Side-chain substitutions in a minibinder against a gamma carbonic anhydrase family protein

The target is a gamma carbonic anhydrase family protein from Desulfarculaceae.

Target sequence: MIETINKKTPQVDPTAFIAPGAVVLGDVELGLQASVWYGCVLRGDINWIRVGAKTNLQDGVIIHVAHRGQGTQVGSEVVVGHRVVLHSCTVGDQALIGIGAVVLDRAHIGAGAIVAAGAVVPPGMEVPAGALAAGVPAKVIREITPEQRQATLGMMERYLEAAVMHGELLRRHDATGGAD

Starting binder sequence: SEYEKYDKNFTQEELLRLAEDAARQALALMAEGKFNPKEEELVREGARKIRNGDRLTTKDIANLLYMLAVAFV

Predicted starting complex, target first:
């Protein structure tokens, strides 16, 4: 679950939630109230991974890294949808990465930007702050509205509540010896 | 304006393809009660433009794509 590799141990804030079945190994940092959901793999074996405060990495998210160049940086208050793949990219604060999207090496997702469900952001692409990108390969479609940006923060906040609920369930389960 | 420059990056065929896929999914989610009344109006407007063969803009597509991006998180 949480493993040291190459003398690098994940640095996990005590308030972070890591679901059972998630794999977090190596040079990984998880910030205040970050959540890593079921089936996630964060493999910081050959480069670094950073995840900011209050970010949720939903079920089956895969983060890996290129040997050379940058690692993967995910900002704070980011929503990363189910089964997203992030590989050596940068994701700005308050962004939303839609279900099943892929963000490749050196791509930069600006703060508050949205990557649509199933999009593939090619290497080196820049998605401007507050923009929506979609397609395979992704293209910048247009700016999102202030209301849409605020709604994304609401989704992040719901995941903070979910992490508390799942954390309490798992602690209760451990206390009863797995009977539930 | 800046978002008018985004429109020139797409052909009508590209916009239609994105819009048709997004609208089909959004209509299904609307039928399941996933959207509030304002969002439902946006879905219906987008679907109508596609059915009528109206010219599409990146604004039409972005609303649909946004709603899909957030519906599954």
């Amino acid at each position: 679950m949480i493993e040291t590799i190459n003398k690098k141990t994940p640095q996990v804030d005590p308030t972070a939630f890591i679901a059972p079945g998630a794999v977090v190994l190596g040079d990984v940092e998880l910030g205040l109230q970050a959540s890593v959901w079921y089936g996630c793999v964060l493999r910081g074996d050959i480069n670094w991974i950073r995840v900011g405060a209050k970010t949720n990495l939903q079920d089956g998210v895969i983060i890996h890294v290129a040997h050379r160049g940058q690692g993967t940086q995910v900002g704070s208050e980011v929503v990363v949808g189910h089964r997203v793949v992030l590989h050596s990219c940068t994701v700005g604060d308050q962004a939303l990465i839609g279900i099943g999207a892929v963000v490749l090496d050196r791509a930069h997702i600006g703060a508050g930007a949205i990557v649509a469900a199933g999009a593939v952001v090619p290497p080196g692409m820049e998605v401007p702050a507050g923009a929506l990108a979609a397609g395979v390969p992704a293209k910048v479609i247009r700016e999102i509205t202030p209301e849409q940006r605020q709604a994304t923060l609401g989704m992040m906040e719901r995941y903070l509540e979910a992490a508390v609920m799942h954390g309490e369930l798992l602690r209760r389960h451990d206390a009863t010896g797995g009977a539930d | 304006s800046e978002y008018e420059k985004y429109d020139k990056n797409f052909t009508q065929e590209e916009l239609l393809r994105l819009a048709e896929d997004a609208a089909r999914q959004a209509l299904a989610l609307m039928a399941e009660g996933k959207f509030n009344p304002k969002e439902e109006e946006l879905v219906r407007e987008g679907a109508r433009k596609i059915r009528n063969g109206d010219r599409l803009t990146t604004k039409d597509i972005a609303n649909l794509l946004y709603m899909l991006a957030v519906a599954f998180v």

All structures here, and all verdicts on whether binding rises, falls or holds steady, come from computation rather than measurement.

The first mutant has aspartate in place of the binder's Lys59, a residue of helix 4 that only grazes the target's Arg142. The substitution is predicted to leave binding about the same, so the starting design remains the baseline, the best design so far. Asp59 forms a salt bridge with Arg142, and the binder's Ile61 settles against the target's Ile141. The new ion pair may repay little more than the cost of drawing its charges out of water.

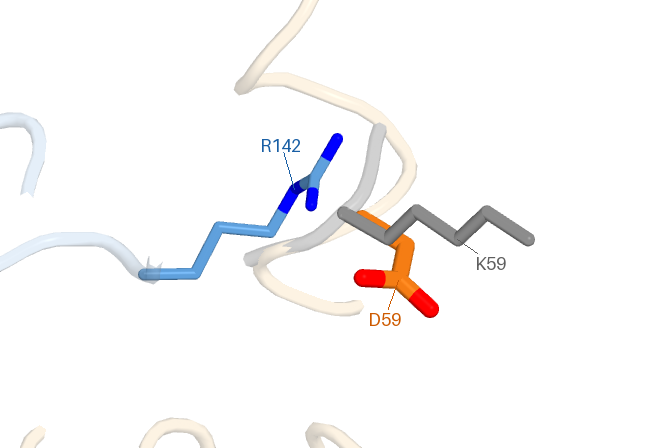
Aspartate in place of the binder's Lys59 beside the target's Arg142, with the old side chain in gray, the new one in orange and the target in blue. Here and below, any dashes link polar atoms that lie close in one sampled model; the description keeps to bonds found in a majority of the models.

Glutamate is next put in place of Phe10, which lies in the loop after the binder's first helix and rests on the target's Lys139, Val140 and Ile141. This is predicted to weaken binding, and Phe10 stays. The glutamate cannot be placed with confidence, so its contacts are unknown. A charged group is probably a poor replacement for a ring lying on a largely nonpolar stretch of strand.

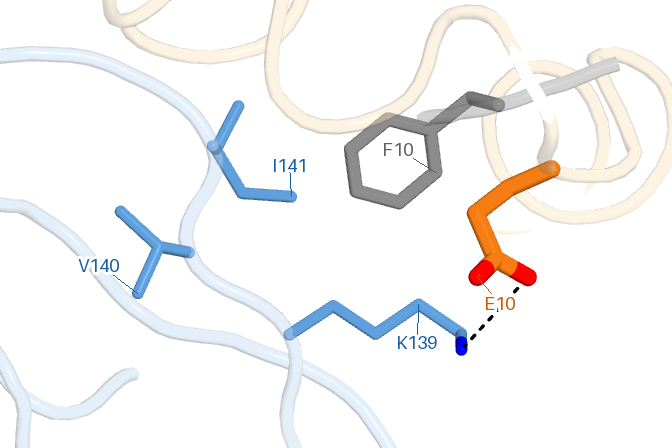
Glutamate in place of the binder's Phe10, with the target's Lys139, Val140 and Ile141.

In helix 1 of the binder, Tyr3 lies against the target's Arg142. Aspartate in its place is predicted to strengthen binding, and this mutant becomes the baseline. Asp3 makes a salt bridge with the arginine, while the binder's Tyr6 loses contact with the target's Val140 and Ile141, and the binder's Phe10 also leaves Val140. The charge pairing seems to outweigh those losses. Since Asp59 reaches the same arginine without benefit, the value of such a bridge apparently depends on where the acid sits.

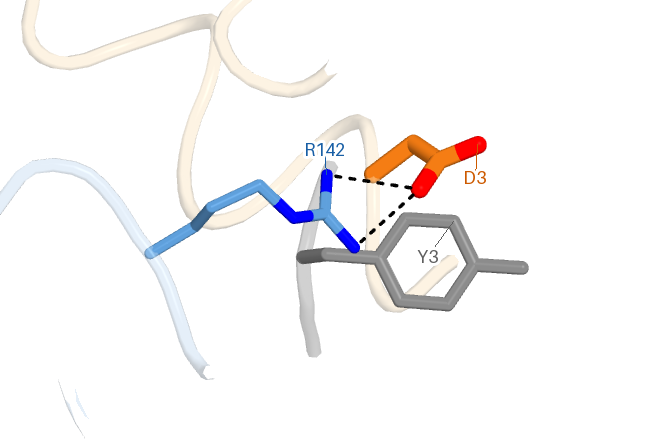
Aspartate in place of the binder's Tyr3 near the target's Arg142, with the old binder superimposed on the new pose.

The adjacent binder residue, Glu2, sits close to the like charge of the target's Glu143. With tyrosine in place of Glu2, binding is predicted to weaken, and the glutamate is kept. Tyr2 finds no lasting partner on the target, and the contacts do not explain why removing an apparent repulsion should hurt. One possibility is that an acid at the start of a helix helps stabilize the binder itself.

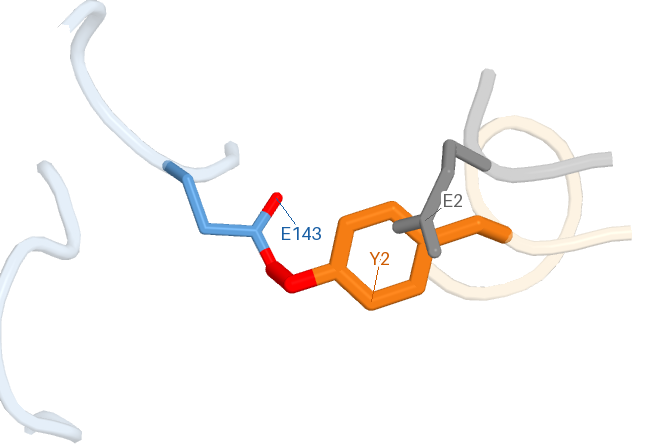
Tyrosine in place of the binder's Glu2, with the target's Glu143.

Another mutant carries alanine in place of Leu65, which extends from helix 4 of the binder to the target's Ala116 and Leu132. The prediction is weaker binding, so the baseline stands. Ala65 still meets Leu132 but no longer reaches Ala116. The binder's Tyr66 loses both its contact with the target's Ile114 and its hydrogen bond to the backbone of Gln148. Binder residues Leu18, Tyr66 and Ala69 pick up the target's Ala134, Ala151 and Leu96, respectively, but this rearrangement apparently cannot replace the nonpolar surface that leucine buries.

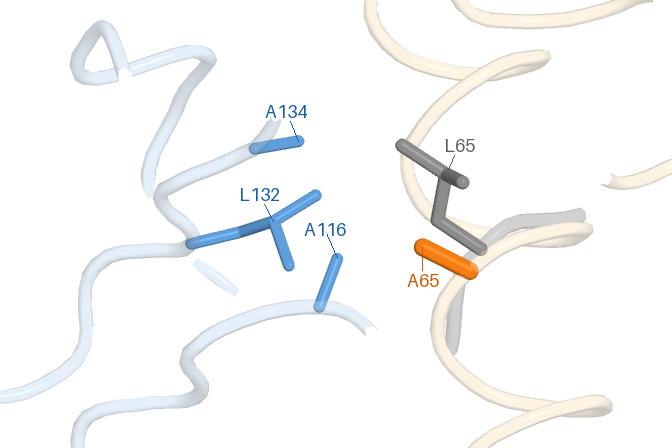
Alanine in place of the binder's Leu65, with the target's Ala116, Leu132 and Ala134.

Two substitutions then come together in the binder's helix 4: valine in place of Leu68, which has no consistent contact with the target, and serine in place of Phe72, which leans on the target's Ile99. The pair is predicted to strengthen binding, and both enter the baseline. Val68 brushes the target's Ala117, and Ser72 still lies against Ile99. Smaller side chains may let this end of the helix sit more comfortably, though neither substitution can be credited separately.

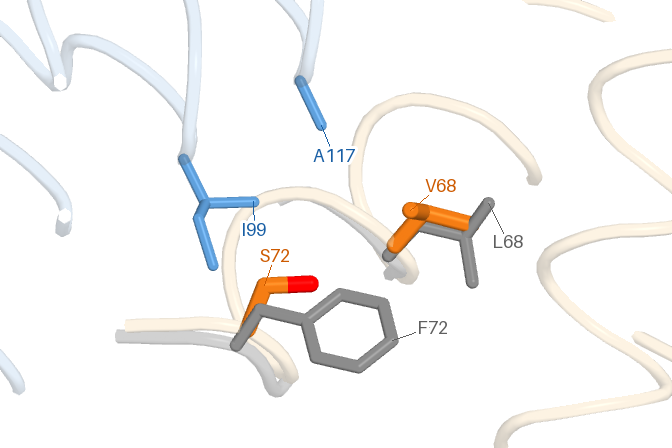
Serine in place of the binder's Phe72 and valine in place of its Leu68, with the target's Ile99 and Ala117.

Earlier in the same helix, Thr58 touches the target's Ile141 and Arg142 and forms a hydrogen bond to the arginine. Serine in place of Thr58 is predicted to weaken binding and is not adopted. Ser58 retains all these interactions, so the contacts offer no explanation. Threonine's extra methyl group might fill a little more space or help hold the hydroxyl in position.

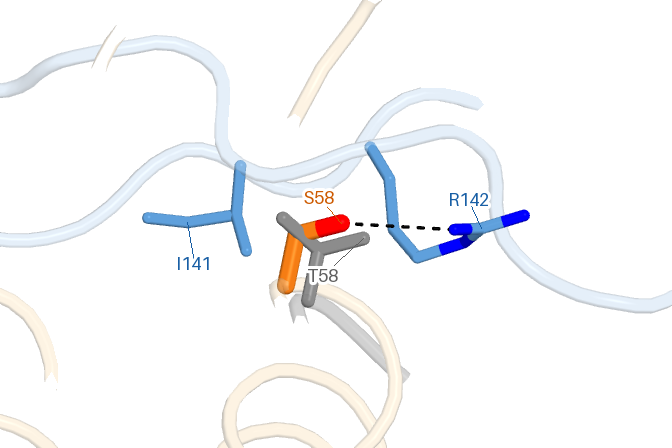
Serine in place of the binder's Thr58, with the target's Ile141 and Arg142.

Asparagine is then tried in place of the binder's Tyr66, a helix 4 residue that lies against the target's Ile114 and Gln148. Predicted binding hardly changes, and the baseline keeps tyrosine. Asn66 contacts the target's Leu132 and Gln148 and forms a hydrogen bond to the latter, while the binder's Asn63 loses its own bond to that glutamine. The binder's Val70 also gains contact with the target's Ala151. One hydrogen bond seems simply to have been traded for another.

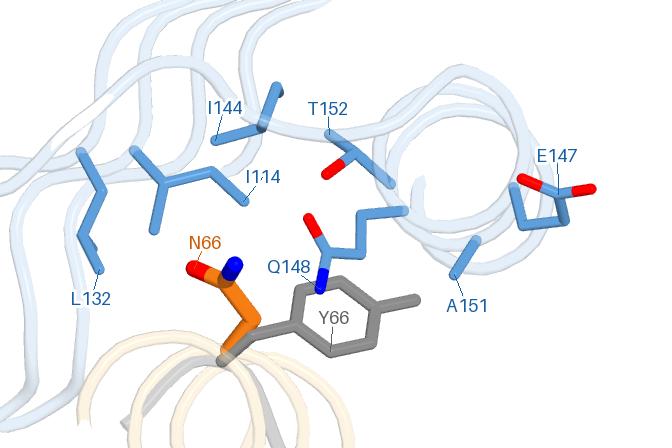
Asparagine in place of the binder's Tyr66, among target residues including Ile114, Leu132, Gln148 and Ala151.

The next mutant combines glycine in place of the binder's Asp3, the salt-bridge partner of the target's Arg142, with leucine in place of Ala62, which meets the same arginine from helix 4. Together they are predicted to preserve binding, and neither is carried forward. Gly3 only skims Arg142, whereas Leu62 spans the target's Leu132, Arg142 and Ile144. The binder's Tyr6 shifts from the target's Glu143 to Ile141, its Asn9 gains a backbone hydrogen bond to the target's Lys139, and its Leu65 leaves the target's Ala116. Added packing may offset the lost bridge, but the two effects are not separated.

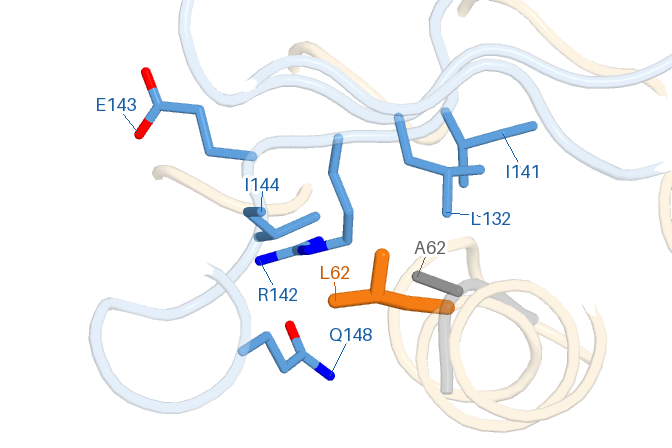
Leucine in place of the binder's Ala62, among target residues including Leu132, Arg142 and Ile144.

Ile61, also in the binder's helix 4, makes only glancing contact with the target's Ile141. Valine in place of Ile61 is predicted to strengthen binding and joins the baseline. Val61 touches Ile141 just as lightly, so the contacts do not account for the gain. Conceivably the shorter side chain fits more easily beside its neighbours.

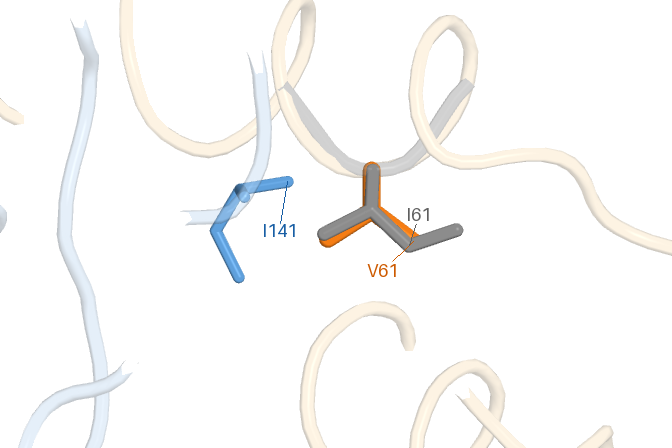
Valine in place of the binder's Ile61, with the target's Ile141.

Glutamine is now put in place of the binder's loop residue Phe10, whose ring in this baseline covers the target's Lys139 and Ile141. Binding is predicted to weaken, and phenylalanine is retained. Gln10 makes only faint contact with the target's Lys139, Val140 and Ile141, and the hydrogen bond from the binder's Tyr6 to the target's Glu143 moves to that residue's backbone. Because neutral glutamine and charged glutamate both fall short, the likely common cause is loss of the ring's broad nonpolar face.

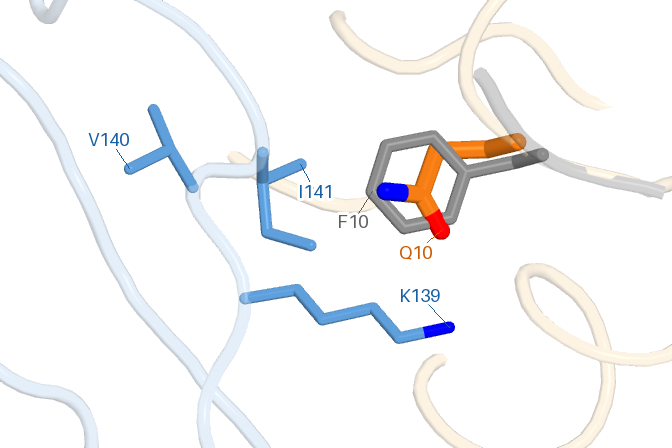
Glutamine in place of the binder's Phe10, with the target's Lys139, Val140 and Ile141.

Lysine in place of Glu41 reverses a charge in the binder's helix 3, at a position with no persistent target contact. The predicted effect on binding is negligible, and the baseline is unchanged. Lys41 likewise has no steady partner, although the binder's Tyr66 gains a hydrogen bond to the backbone of the target's Gln148. The position is probably too far from the interface for its charge to matter.

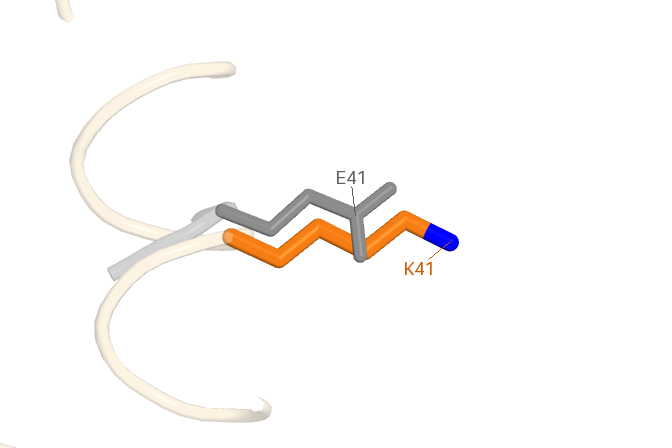
Lysine in place of the binder's Glu41, with no target residue near enough to be drawn.

From helix 2, the binder's Leu18 just reaches the target's Ala134, Gly135 and Ile141. Phenylalanine in its place is predicted to bind about equally well, so leucine stays. Phe18 sits more fully against Ala134 and Ile141, and the binder's Tyr66 again bonds to the backbone of the target's Gln148. There appears to be room for a ring here, but little reward for filling it.

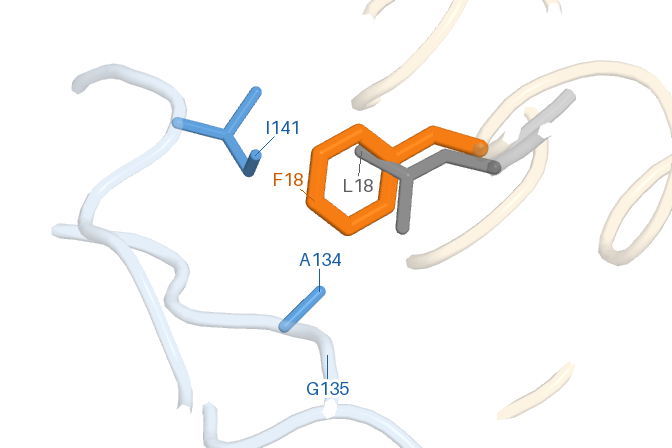
Phenylalanine in place of the binder's Leu18, with the target's Ala134, Gly135 and Ile141.

A further mutant has leucine in place of both Tyr6 and Ala62 of the binder. Tyr6, in helix 1, lies along the target's Arg142 and Glu143 and forms a hydrogen bond to the glutamate, while Ala62 touches Arg142. Binding is predicted to hold steady, and neither substitution is kept. Leu6 retains only the arginine contact, Leu62 again reaches the target's Leu132, Arg142 and Ile144, and the binder's Tyr66 bonds to the backbone of the target's Gln148. A gain at position 62 could be cancelling a loss in helix 1, or both substitutions could be nearly neutral.

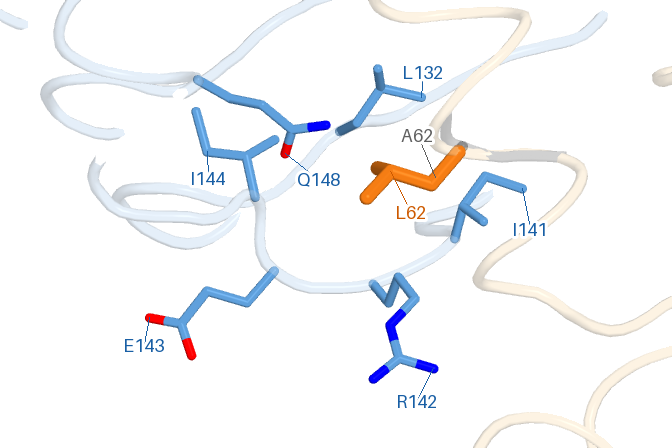
Leucine in place of the binder's Ala62, with target residues including Leu132, Arg142, Glu143 and Ile144.

At the binder's C-terminus, Val73 nestles against the target's Val79 and Met155, and its backbone forms a hydrogen bond to the target's Tyr159. Histidine in place of Val73 is predicted to weaken binding and is set aside. His73 keeps Met155 but gives up Val79 and the hydrogen bond, meeting the target's Gln58, Gly81 and Ile99 instead. The binder's Leu65 also loses the target's Ala116. The larger, more polar ring probably cannot occupy valine's nonpolar niche.

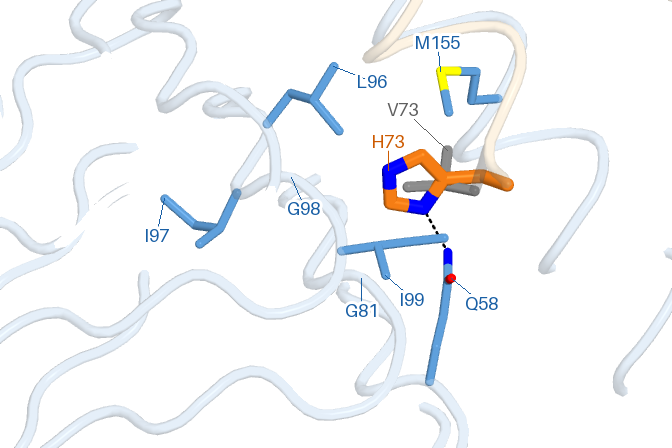
Histidine in place of the binder's Val73, among target residues including Gln58, Gly81, Ile99 and Met155.

Glu14, in the binder's helix 2, forms a salt bridge with the target's Lys139. With glutamine in place of Glu14, predicted binding stays much the same, and the baseline keeps glutamate. Gln14 has only light contact with the lysine, which suggests that this bridge contributes little, as is common for ion pairs exposed to water.

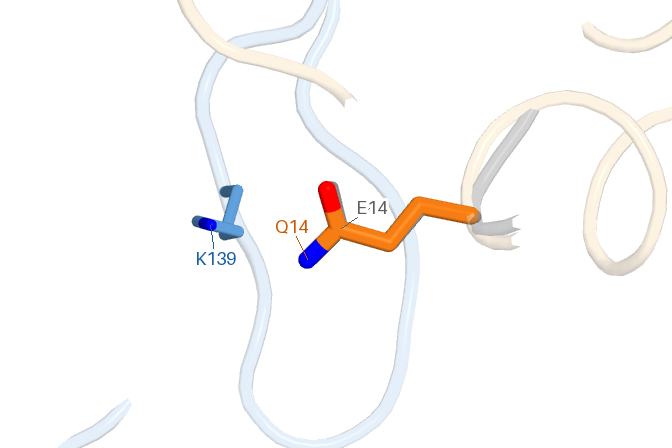
Glutamine in place of the binder's Glu14, with the target's Lys139.

The best design overall carries aspartate in place of Tyr3, valine in place of Ile61, valine in place of Leu68 and serine in place of Phe72. It ranks far above the starting design in predicted binding, and its interface is modelled with confidence.

Final binder sequence: SEDEKYDKNFTQEELLRLAEDAARQALALMAEGKFNPKEEELVREGARKIRNGDRLTTKDVANLLYMVAVASV

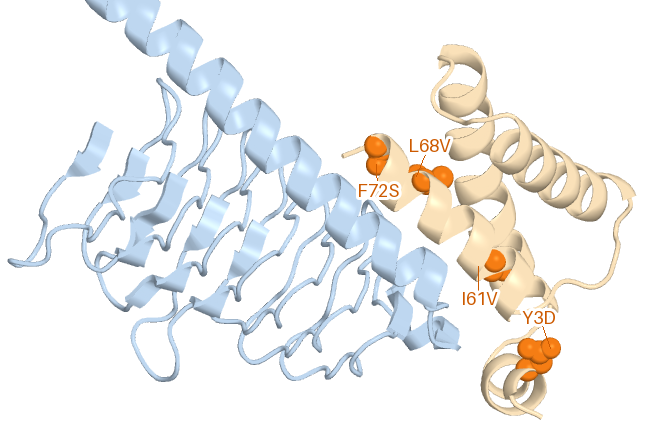
The whole final complex, with the target in pale blue, the binder in pale orange and the side chains that differ from the start as orange spheres.

Against this target, the predictions favor a binder that covers the strand from Lys139 to Glu143 with both nonpolar and charged groups. On the binder, that means phenylalanine at position 10 over the target's Lys139 and Ile141, threonine at 58 against Ile141 and Arg142, and aspartate at 3 paired with Arg142. Further along the binder, they favor leucine at 65, long enough to reach the target's Ala116 as well as Leu132, and a compact valine at 73 against the target's Val79 and Met155. Smaller side chains are preferred at binder position 61 and, as a pair, at 68 and 72.

The substitutions to avoid, by the same predictions, are polar residues at binder position 10, trimming at 58 or 65, histidine at 73 and tyrosine in place of Glu2, despite the like charge near that glutamate. Binder positions 14, 18, 41, 59 and 66 tolerate the alternatives tried, and leucine at 62 is tolerated alongside changes in helix 1. An extra salt bridge or a wider contact does not by itself improve predicted binding, which appears to depend more on side chains of suitable size and polarity at the few positions that carry the interface.